The target was a polyketide cyclase from Rhizobiaceae.

Target sequence: MSKSYVAVYTATLAASPERIWSVVRDFAALASWNPIAHESRLLADGERELVTTDGTTVRELLISSDDGARHLTYQMVTFPIPVSEQTNQIQVRPGVSADEASIRFEASFVPVNGVDSEVVMGINLSAFAAASRGLADYLGVALVRASL

Starting nanobody, numbered sequentially along the chain: QVQLVESGGGSVQAGGSLRLSCAASGTTLEDYIVGWFRQAPGKEREGVAALIPLVNLPYYADSVKGRFTVSLDNAKNTVYLQMNSLKPEDTALYYCAASLPNFFTLLRDKGYRYWGQGTQVTVSA

Predicted structure:
């Protein structure tokens, strides 16, 4: 059995959980807020296609989305990083006040043979950090704190 | 928007040291994968060092391991390449580059979106 790894990044934004979720729940609109993507659109069967800023086309499949829990799960269909499997989760939770909330990014991945798992870990964490800053900028709010 | 400006190149004798700097504007380098590349006349550009700053994970080409060190100063938004024990073979135009982290780039120049203009390093025998 190939070993699986988990990367977790949590950012706290000066925005309500509803504001954050309203943006991230729109699977097709990734490029409007996430700086990794130049373009994004919805395909058939719950997939999205995105074009990364370096011109690579990536496909991802939405597995589940739960508005009540403010949680979604998606997986890589194509692999722009050296993994054979990767499933990602986004969880939005209320913060200490009505004007604060956290967004938790998680990647569960299996590195391809010969690839250092710490490199793939670092790539995922850096992508989540960039996504968090992009989301804060898009919403026009502060990124209050982050942890990994 | 994003600009990278290298400095610190020059001429030294073999065994000497130089420190290259790459100052960034228009972005926060901590969120990127940062790389140093070099190109000697008549040769292909090659990766020298890379850094994933968020987790402080450096990577080096075999030819420079133990001699070169890459680091980032977040407060100055500047990446450094400390080059020690320089050899004539290190003579090249050195570039810094930055990539968003959604692509496996490290020492491969494909995927690095932002590039500096380069700074010359010349090592005499």
């Amino acid at each position: 059995m190939s070993k699986s790894y988990v990367a977790v990044y949590t950012a706290t934004l000066a925005a309500s959980p509803e504001r954050i979720w309203s943006v991230v729940r729109d699977f097709a609109a990734l490029a409007s807020w996430n700086p990794i993507a130049h373009e994004s659109r919805l395909l058939a069967d719950g997939e999205r296609e995105l074009v990364t800023t370096d011109g690579t086309t990536v496909r991802e499949l939405l597995i589940s989305s739960d508005d009540g829990a403010r949680h979604l799960t998606y997986q890589m269909v194509t692999f722009p990083i050296p993994v054979s499997e990767q499933t990602n989760q986004i969880q939005v939770r209320p913060g200490v006040s009505a004007d604060e909330a956290s967004i938790r990014f998680e990647a569960s991945f299996v590195p391809v043979n010969g690839v250092d798992s710490e490199v793939v870990m670092g790539i995922n964490l850096s992508a989540f950090a960039a996504a968090s800053r992009g989301l804060a900028d898009y919403l026009g709010v502060a990124l209050v704190r982050a942890s990994l | 928007q994003v600009q990278l400006v290298e400095s610190g190149g020059g001429s030294v004798q073999a065994g000497g040291s130089l420190r290259l700097s790459c100052a960034a504007s228009g972005t926060t380098l901590e969120d990127y994968i940062v790389g140093w590349f070099r190109q000697a006349p008549g040769k292909e550009r090659e990766g020298v060092a890379a850094l994933i700053p968020l987790v402080n994970l450096p990577y080096y080409a075999d030819s420079v391991k133990g001699r070169f060190t890459v680091s980032l100063d977040n407060a100055k938004n500047t990446v450094y390449l400390q080059m020690n024990s320089l050899k004539p073979e290190d003579t090249a135009l050195y570039y810094c580059a930055a990539s968003l982290p959604n692509f496996f780039t490290l020492l491969r120049d494909k995927g690095y979106r932002y590039w500096g203009q380069g700074t010359q390093v010349t090592v005499s025998a």

All structures and effects on binding here were computed by a structure prediction model, not measured.

The first step was V55N+L57W, in the binder's CDR2. Val55 had rested on the target's Gly122, and Leu57 on Glu118 and Val119. According to the prediction, the variant bound far worse than the starting design, which remained the running best. Asn55 hydrogen-bonded to the target's Glu118 backbone and Trp57 reached Asp116, but the binder's Leu54 lost Leu148. The bulky indole may have disturbed the loop's fit, though either swap could have been responsible.

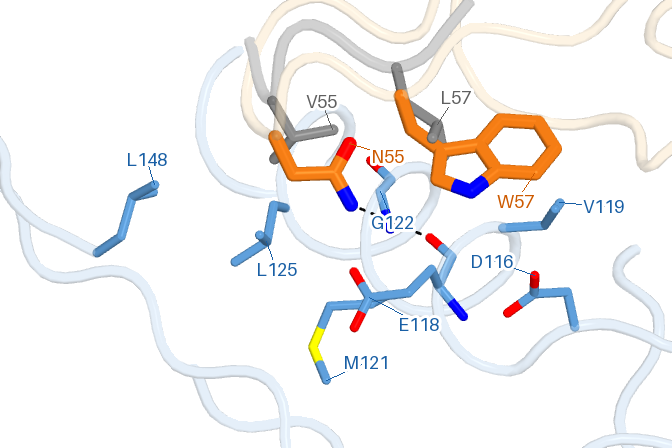
L57W+V55N near the target's Asp116, Glu118, Val119 and Gly122, with old side chains gray, new ones orange and target residues blue. The close-ups each come from a single predicted structure, whose polar contacts are dashed; some don't hold up in repeat predictions, and the text doesn't count them.

Next came I33G+L100Y+F103M. Ile33 in CDR1 had grazed the target's Ile123, while in CDR3 Leu100 had lain against Thr53 and Phe103 against Asp54. The computed verdict for binding was severe impairment. The variant could not be placed reliably on the target, so contacts offered no explanation.

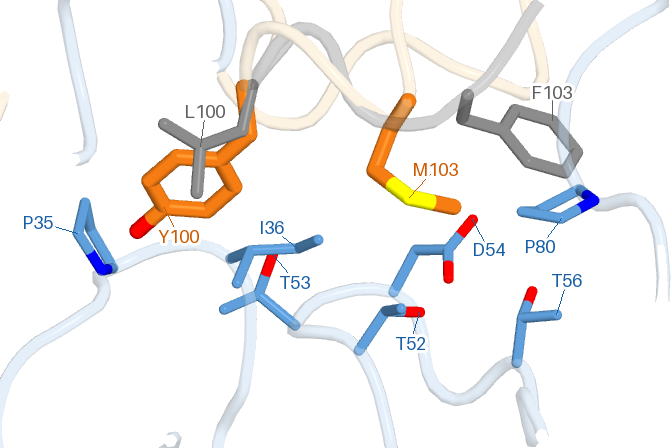
F103M+L100Y beside the target's Ile36, Thr53 and Asp54.

In L54V+L106F+R113G, the binder's Leu54 had met the target's Leu125 and Leu148, Leu106 had met Val119, and Arg113 had brushed Thr53. The prediction suggested that these swaps might render the binder much less potent than the running best. No dependable binding mode emerged. Resizing two hydrophobic side chains could have spoiled the fit, but neither was tested alone.

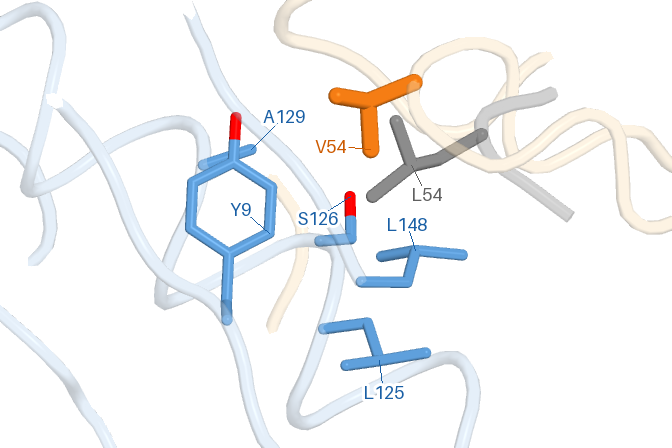
L54V facing the target's Tyr9, Leu125 and Leu148.

D31G+I52R followed. The binder's Asp31 had touched the target's Ala130 and formed a salt bridge with Arg133, and Ile52 in CDR2 had covered Gly122. There was reason to expect far weaker binding, and the variant's position was uncertain. A glycine in a helix leaves a shallow hollow, which plausibly suited isoleucine better than a long, charged arginine.

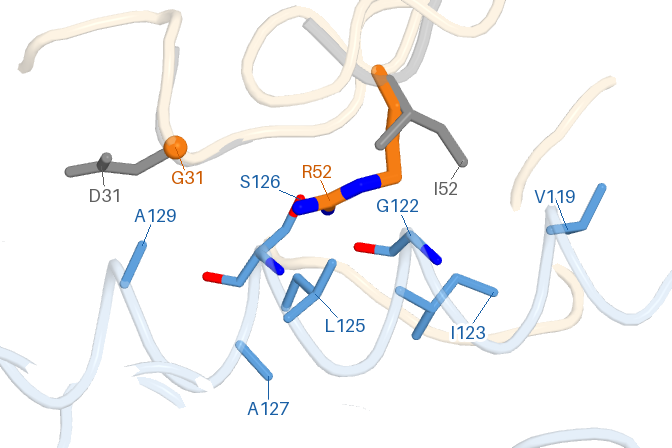
I52R+D31G, laid onto the earlier design's pose, near the target's Gly122, Ser126 and Ala129.

The single swap G111K changed a CDR3 glycine that only skimmed the target's Asp54. With it, the binder was expected to bind about as tightly as before, and the running best stood. Lys111 stayed just as peripheral, suggesting that a nearby opposite charge offered little without a steady contact.

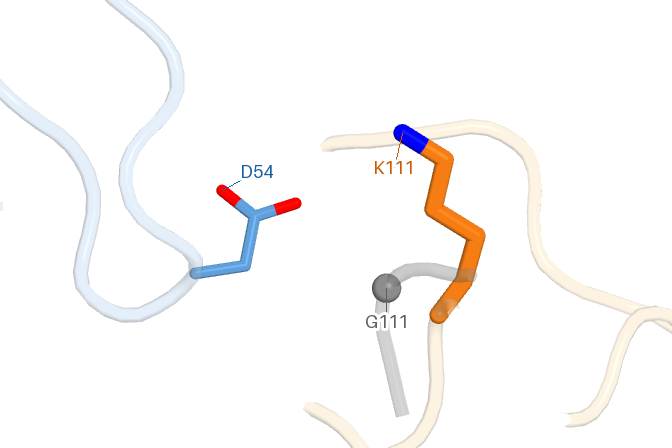
G111K near the target's Asp54.

L57F returned to the binder leucine lying on the target's Glu118 and Val119. In the model, it likely made a far looser binder than the running best. The pose shifted, carrying Phe57 to Met121, Gly122, Leu125 and Leu148, while the binder's Leu54 lost the latter two. The ring apparently took over its neighbour's hydrophobic patch, a poor trade despite the new contacts.

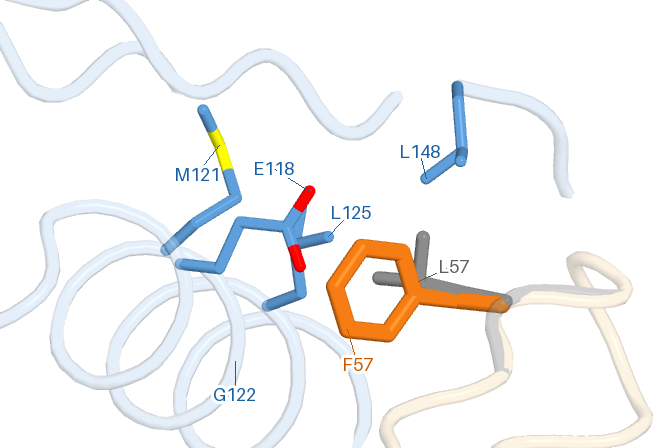
L57F, with the old binder laid onto the new pose, near the target's Met121, Gly122, Leu125 and Leu148.

L54F+N102W replaced the binder's Leu54, on the target's Leu125 and Leu148, and CDR3's Asn102, on Ile36 and Thr52. According to the prediction, this variant bound worse than the running best. Phe54 added Tyr9, Ser126 and Ala129 to its partners, and Trp102 met Ile36, Met76 and Pro80. Broader contact did not explain the decline, although the large rings may have been awkward to accommodate.

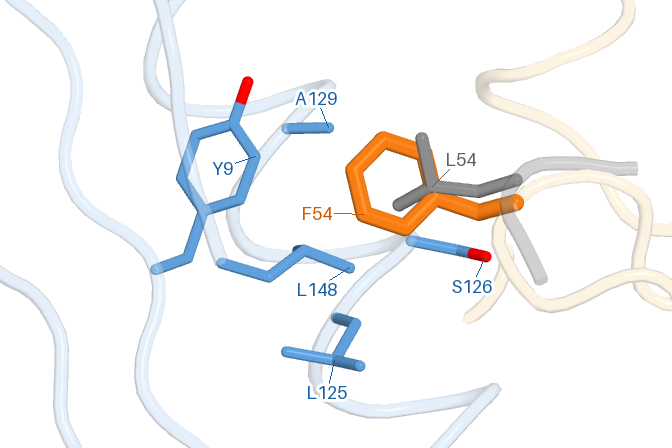
L54F among the target's Tyr9, Leu125, Ser126, Ala129 and Leu148.

D31T altered only the CDR1 aspartate that touched the target's Ala130 and paired with Arg133. The computed verdict was improvement, and this variant became the running best. Thr31 gave up the salt bridge and settled against Ala129 and Ala130. Exposed salt bridges often contribute little, and a small, uncharged side chain bearing a methyl group probably suited the alanines better.

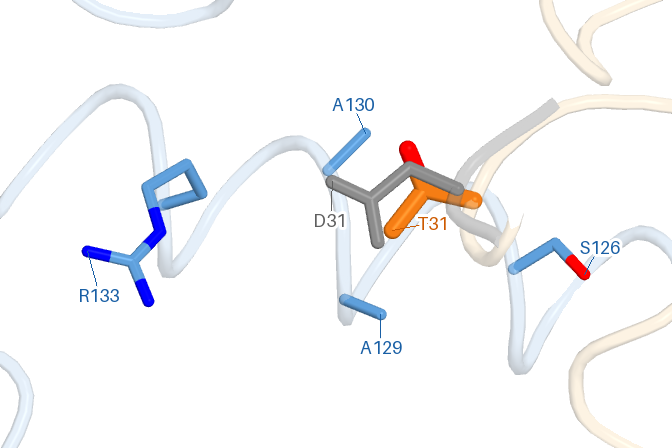
D31T beside the target's Ala129, Ala130 and Arg133.

On that design came L100W+G111H. The binder's Leu100 had touched the target's Thr53, and Gly111 had no steady partner. The model indicated that the pair might render the binder more potent, and both swaps joined Thr31 in the running best. Trp100 spread across Pro35, Ile36, Thr53 and Ala130, and His111 hydrogen-bonded to Asp54. The binder's Asn102 also gained hydrogen bonds, and Phe104 reached Val115. The indole seemed to bridge the target's loops and helix, but its share could not be separated from the histidine's.

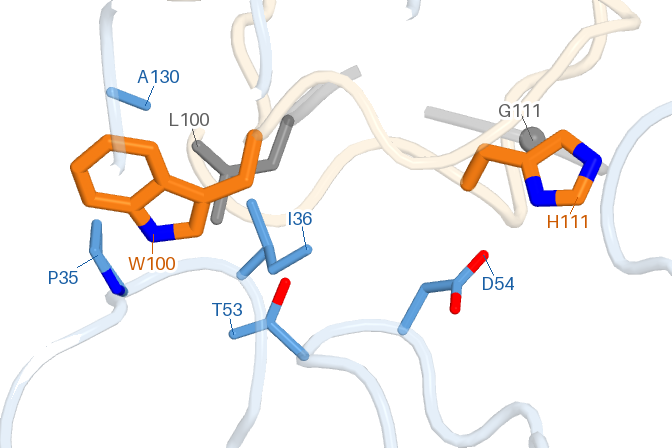
L100W+G111H with the target's Pro35, Ile36, Thr53, Asp54 and Ala130.

T31R+I52H exchanged the binder's Thr31, on the target's Ala129 and Ala130, and Ile52, on Gly122. There was reason to expect much weaker binding than with the running best. No trustworthy complex was obtained. Arginine near the target's Arg133 could have been repelled, and a polar ring may have fitted poorly over Gly122.

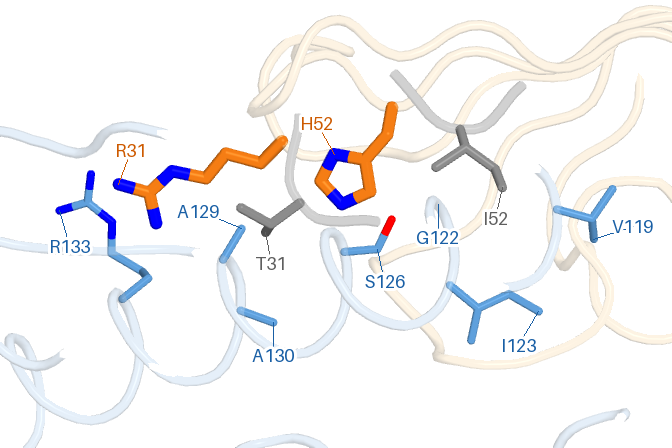
I52H+T31R near the target's Gly122, Ala129, Ala130 and Arg133.

N102L+H111G changed two polar CDR3 residues. Asn102 had hydrogen-bonded to the target's Thr53 and Ile36 backbone, and His111 to Asp54. With these swaps, the binder was expected to bind far less tightly. Leu102 lay against Ile36, Thr52 and Pro80, Gly111 hardly reached Asp54, and the binder's Phe104 lost Val115 and Val120. The missing hydrogen bonds and the loosened phenylalanine may both have mattered.

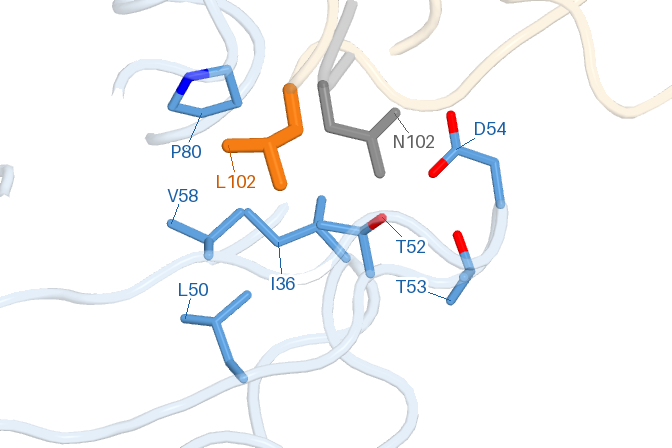
N102L near the target's Ile36, Thr52, Thr53 and Pro80.

L54R+W100L+F104R involved three hydrophobic binder residues. Leu54 had contacted the target's Leu125, Ala129 and Leu148, and Trp100 the surface around Pro35 and Ile36. Phe104 had nestled among Pro82, Val115, Val119, Val120 and Ile123. By prediction, the swaps likely made a much looser binder than the running best, and no convincing placement was found. Putting charges into two greasy sites while shrinking the tryptophan was a plausible cause.

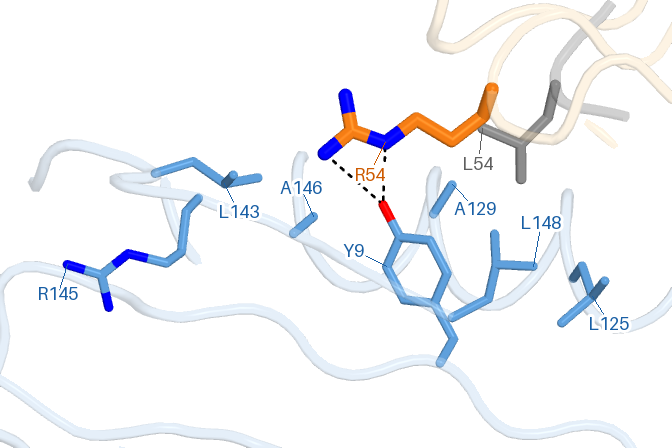
L54R near the target's Tyr9, Leu125, Ala129 and Leu148.

T31K+I52V+L54Y changed binder residues lying along the target's helical surface, Thr31 at Ala129 and Ala130, Ile52 at Gly122, and Leu54 around Leu125. According to the prediction, the variant bound far worse than the running best. Its pose was unresolved, so no swap could be singled out, though lysine again brought positive charge toward the target's Arg133.

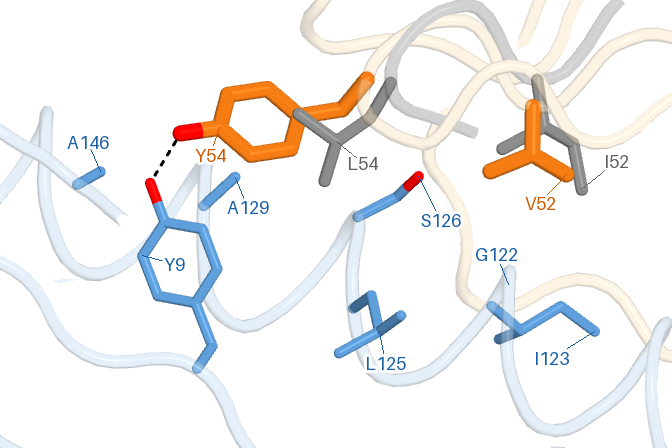
L54Y+I52V near the target's Tyr9, Gly122, Leu125 and Ala129.

N102G removed the binder side chain that hydrogen-bonded to the target's Thr53 and Ile36 backbone. The computed verdict was a large impairment. Gly102 made only glancing contact with Ile36, Pro80, Ile81 and Ile123. The binder's His111 also lost its bond to Asp54, and Phe104 lost Val120. In this background, the asparagine seemed to steady the surrounding loop.

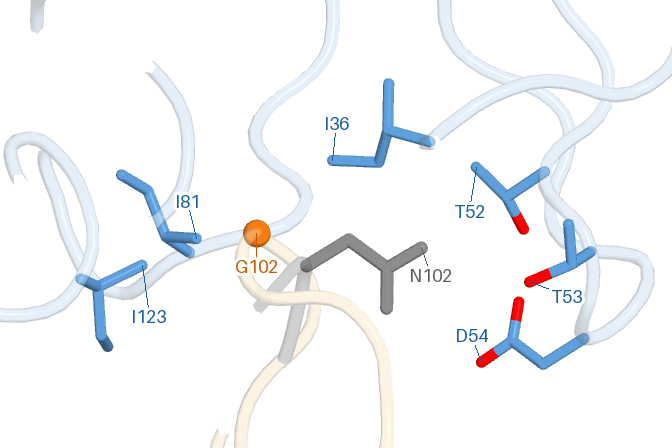
N102G near the target's Ile36, Thr53, Ile81 and Ile123.

In L57R+F103Y+F104H, the binder's Leu57 had rested on the target's Glu118 and Val119, Phe103 had grazed Asp54 and Ile123, and Phe104 had filled the pocket by Pro82. The model suggested a far less potent binder than the running best. Arg57 formed a salt bridge with Asp116, and Tyr103 moved onto Pro82 and Val119, while His104 merely brushed Pro80. The smaller, more polar histidine had left the pocket, a loss that the new contacts apparently could not offset.

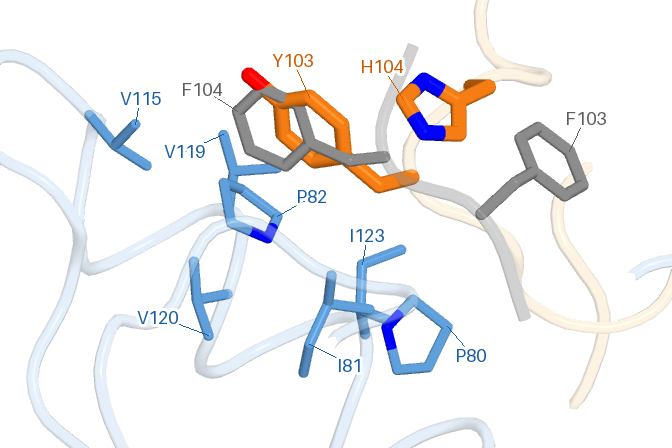
F104H+F103Y near the target's Pro80, Pro82, Val119 and Ile123.

N102G+F104Y+R113T changed the binder's hydrogen-bonding Asn102, the pocket-filling Phe104, and Arg113, which lightly touched the target's Thr53. There was reason to expect stronger binding, and the variant became the running best. Tyr104 kept the phenylalanine's hydrophobic partners and added a hydrogen bond to the target's Asp116 backbone. Gly102 and Thr113 made only faint contacts, and His111 kept its bond to Asp54. Since N102G alone had fared badly, its companions evidently compensated. The tyrosine's extra anchor was the likelier reason, but it was never isolated from R113T.

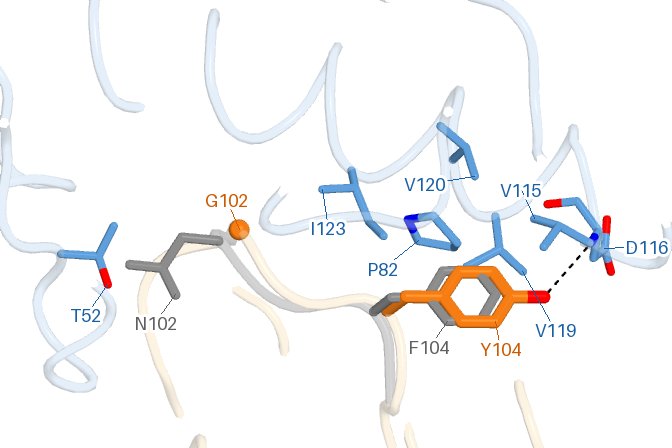
F104Y+N102G with the target's Pro82, Val115, Asp116, Val119, Val120 and Ile123.

That variant was the best overall. It carried D31T+L100W+N102G+F104Y+G111H+R113T, had a confidently modelled interface, and was predicted to bind far better than the start.

Final sequence: QVQLVESGGGSVQAGGSLRLSCAASGTTLETYIVGWFRQAPGKEREGVAALIPLVNLPYYADSVKGRFTVSLDNAKNTVYLQMNSLKPEDTALYYCAASWPGFYTLLRDKHYTYWGQGTQVTVSA

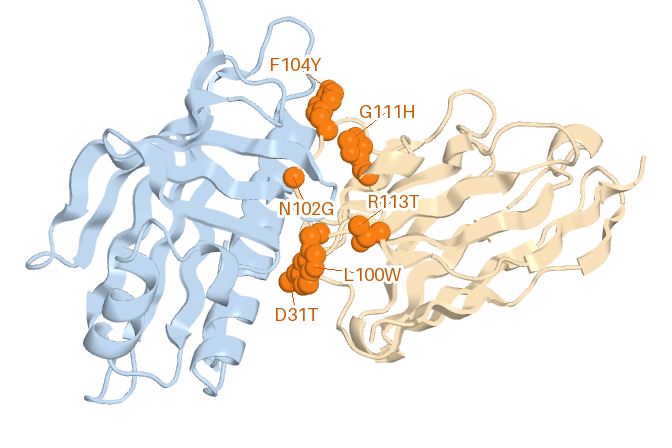
The whole final complex, with the target pale blue, the binder pale orange and the side chains that differ from the start as orange spheres.

The predictions favored a largely hydrophobic grip on the target's helical surface from Glu118 to Ala130 and the loops beside it. Along that surface, they favored a small, uncharged threonine at binder position 31, and retained Ile52 over Gly122, Leu54 by Leu125, Leu57 on Glu118 and Val119, and Pro101 against Ser126 and Ala127. In CDR3, they favored large aromatics, with Trp100 across the target's Pro35 and Ile36, and Tyr104 filling the pocket by Pro82 while bonding to the Asp116 backbone. His111 supplied a hydrogen bond to the target's Asp54.

They disfavored an aromatic ring at binder position 57, and removing Asn102 without compensating changes. Less certainly, because the swaps came in groups, they argued against positive charge at 31, replacing Ile52 or Leu54, and arginine or histidine at 104. More contacts or a salt bridge did not guarantee better predicted binding, and a snug fit with well-placed hydrogen bonds seemed to count for more.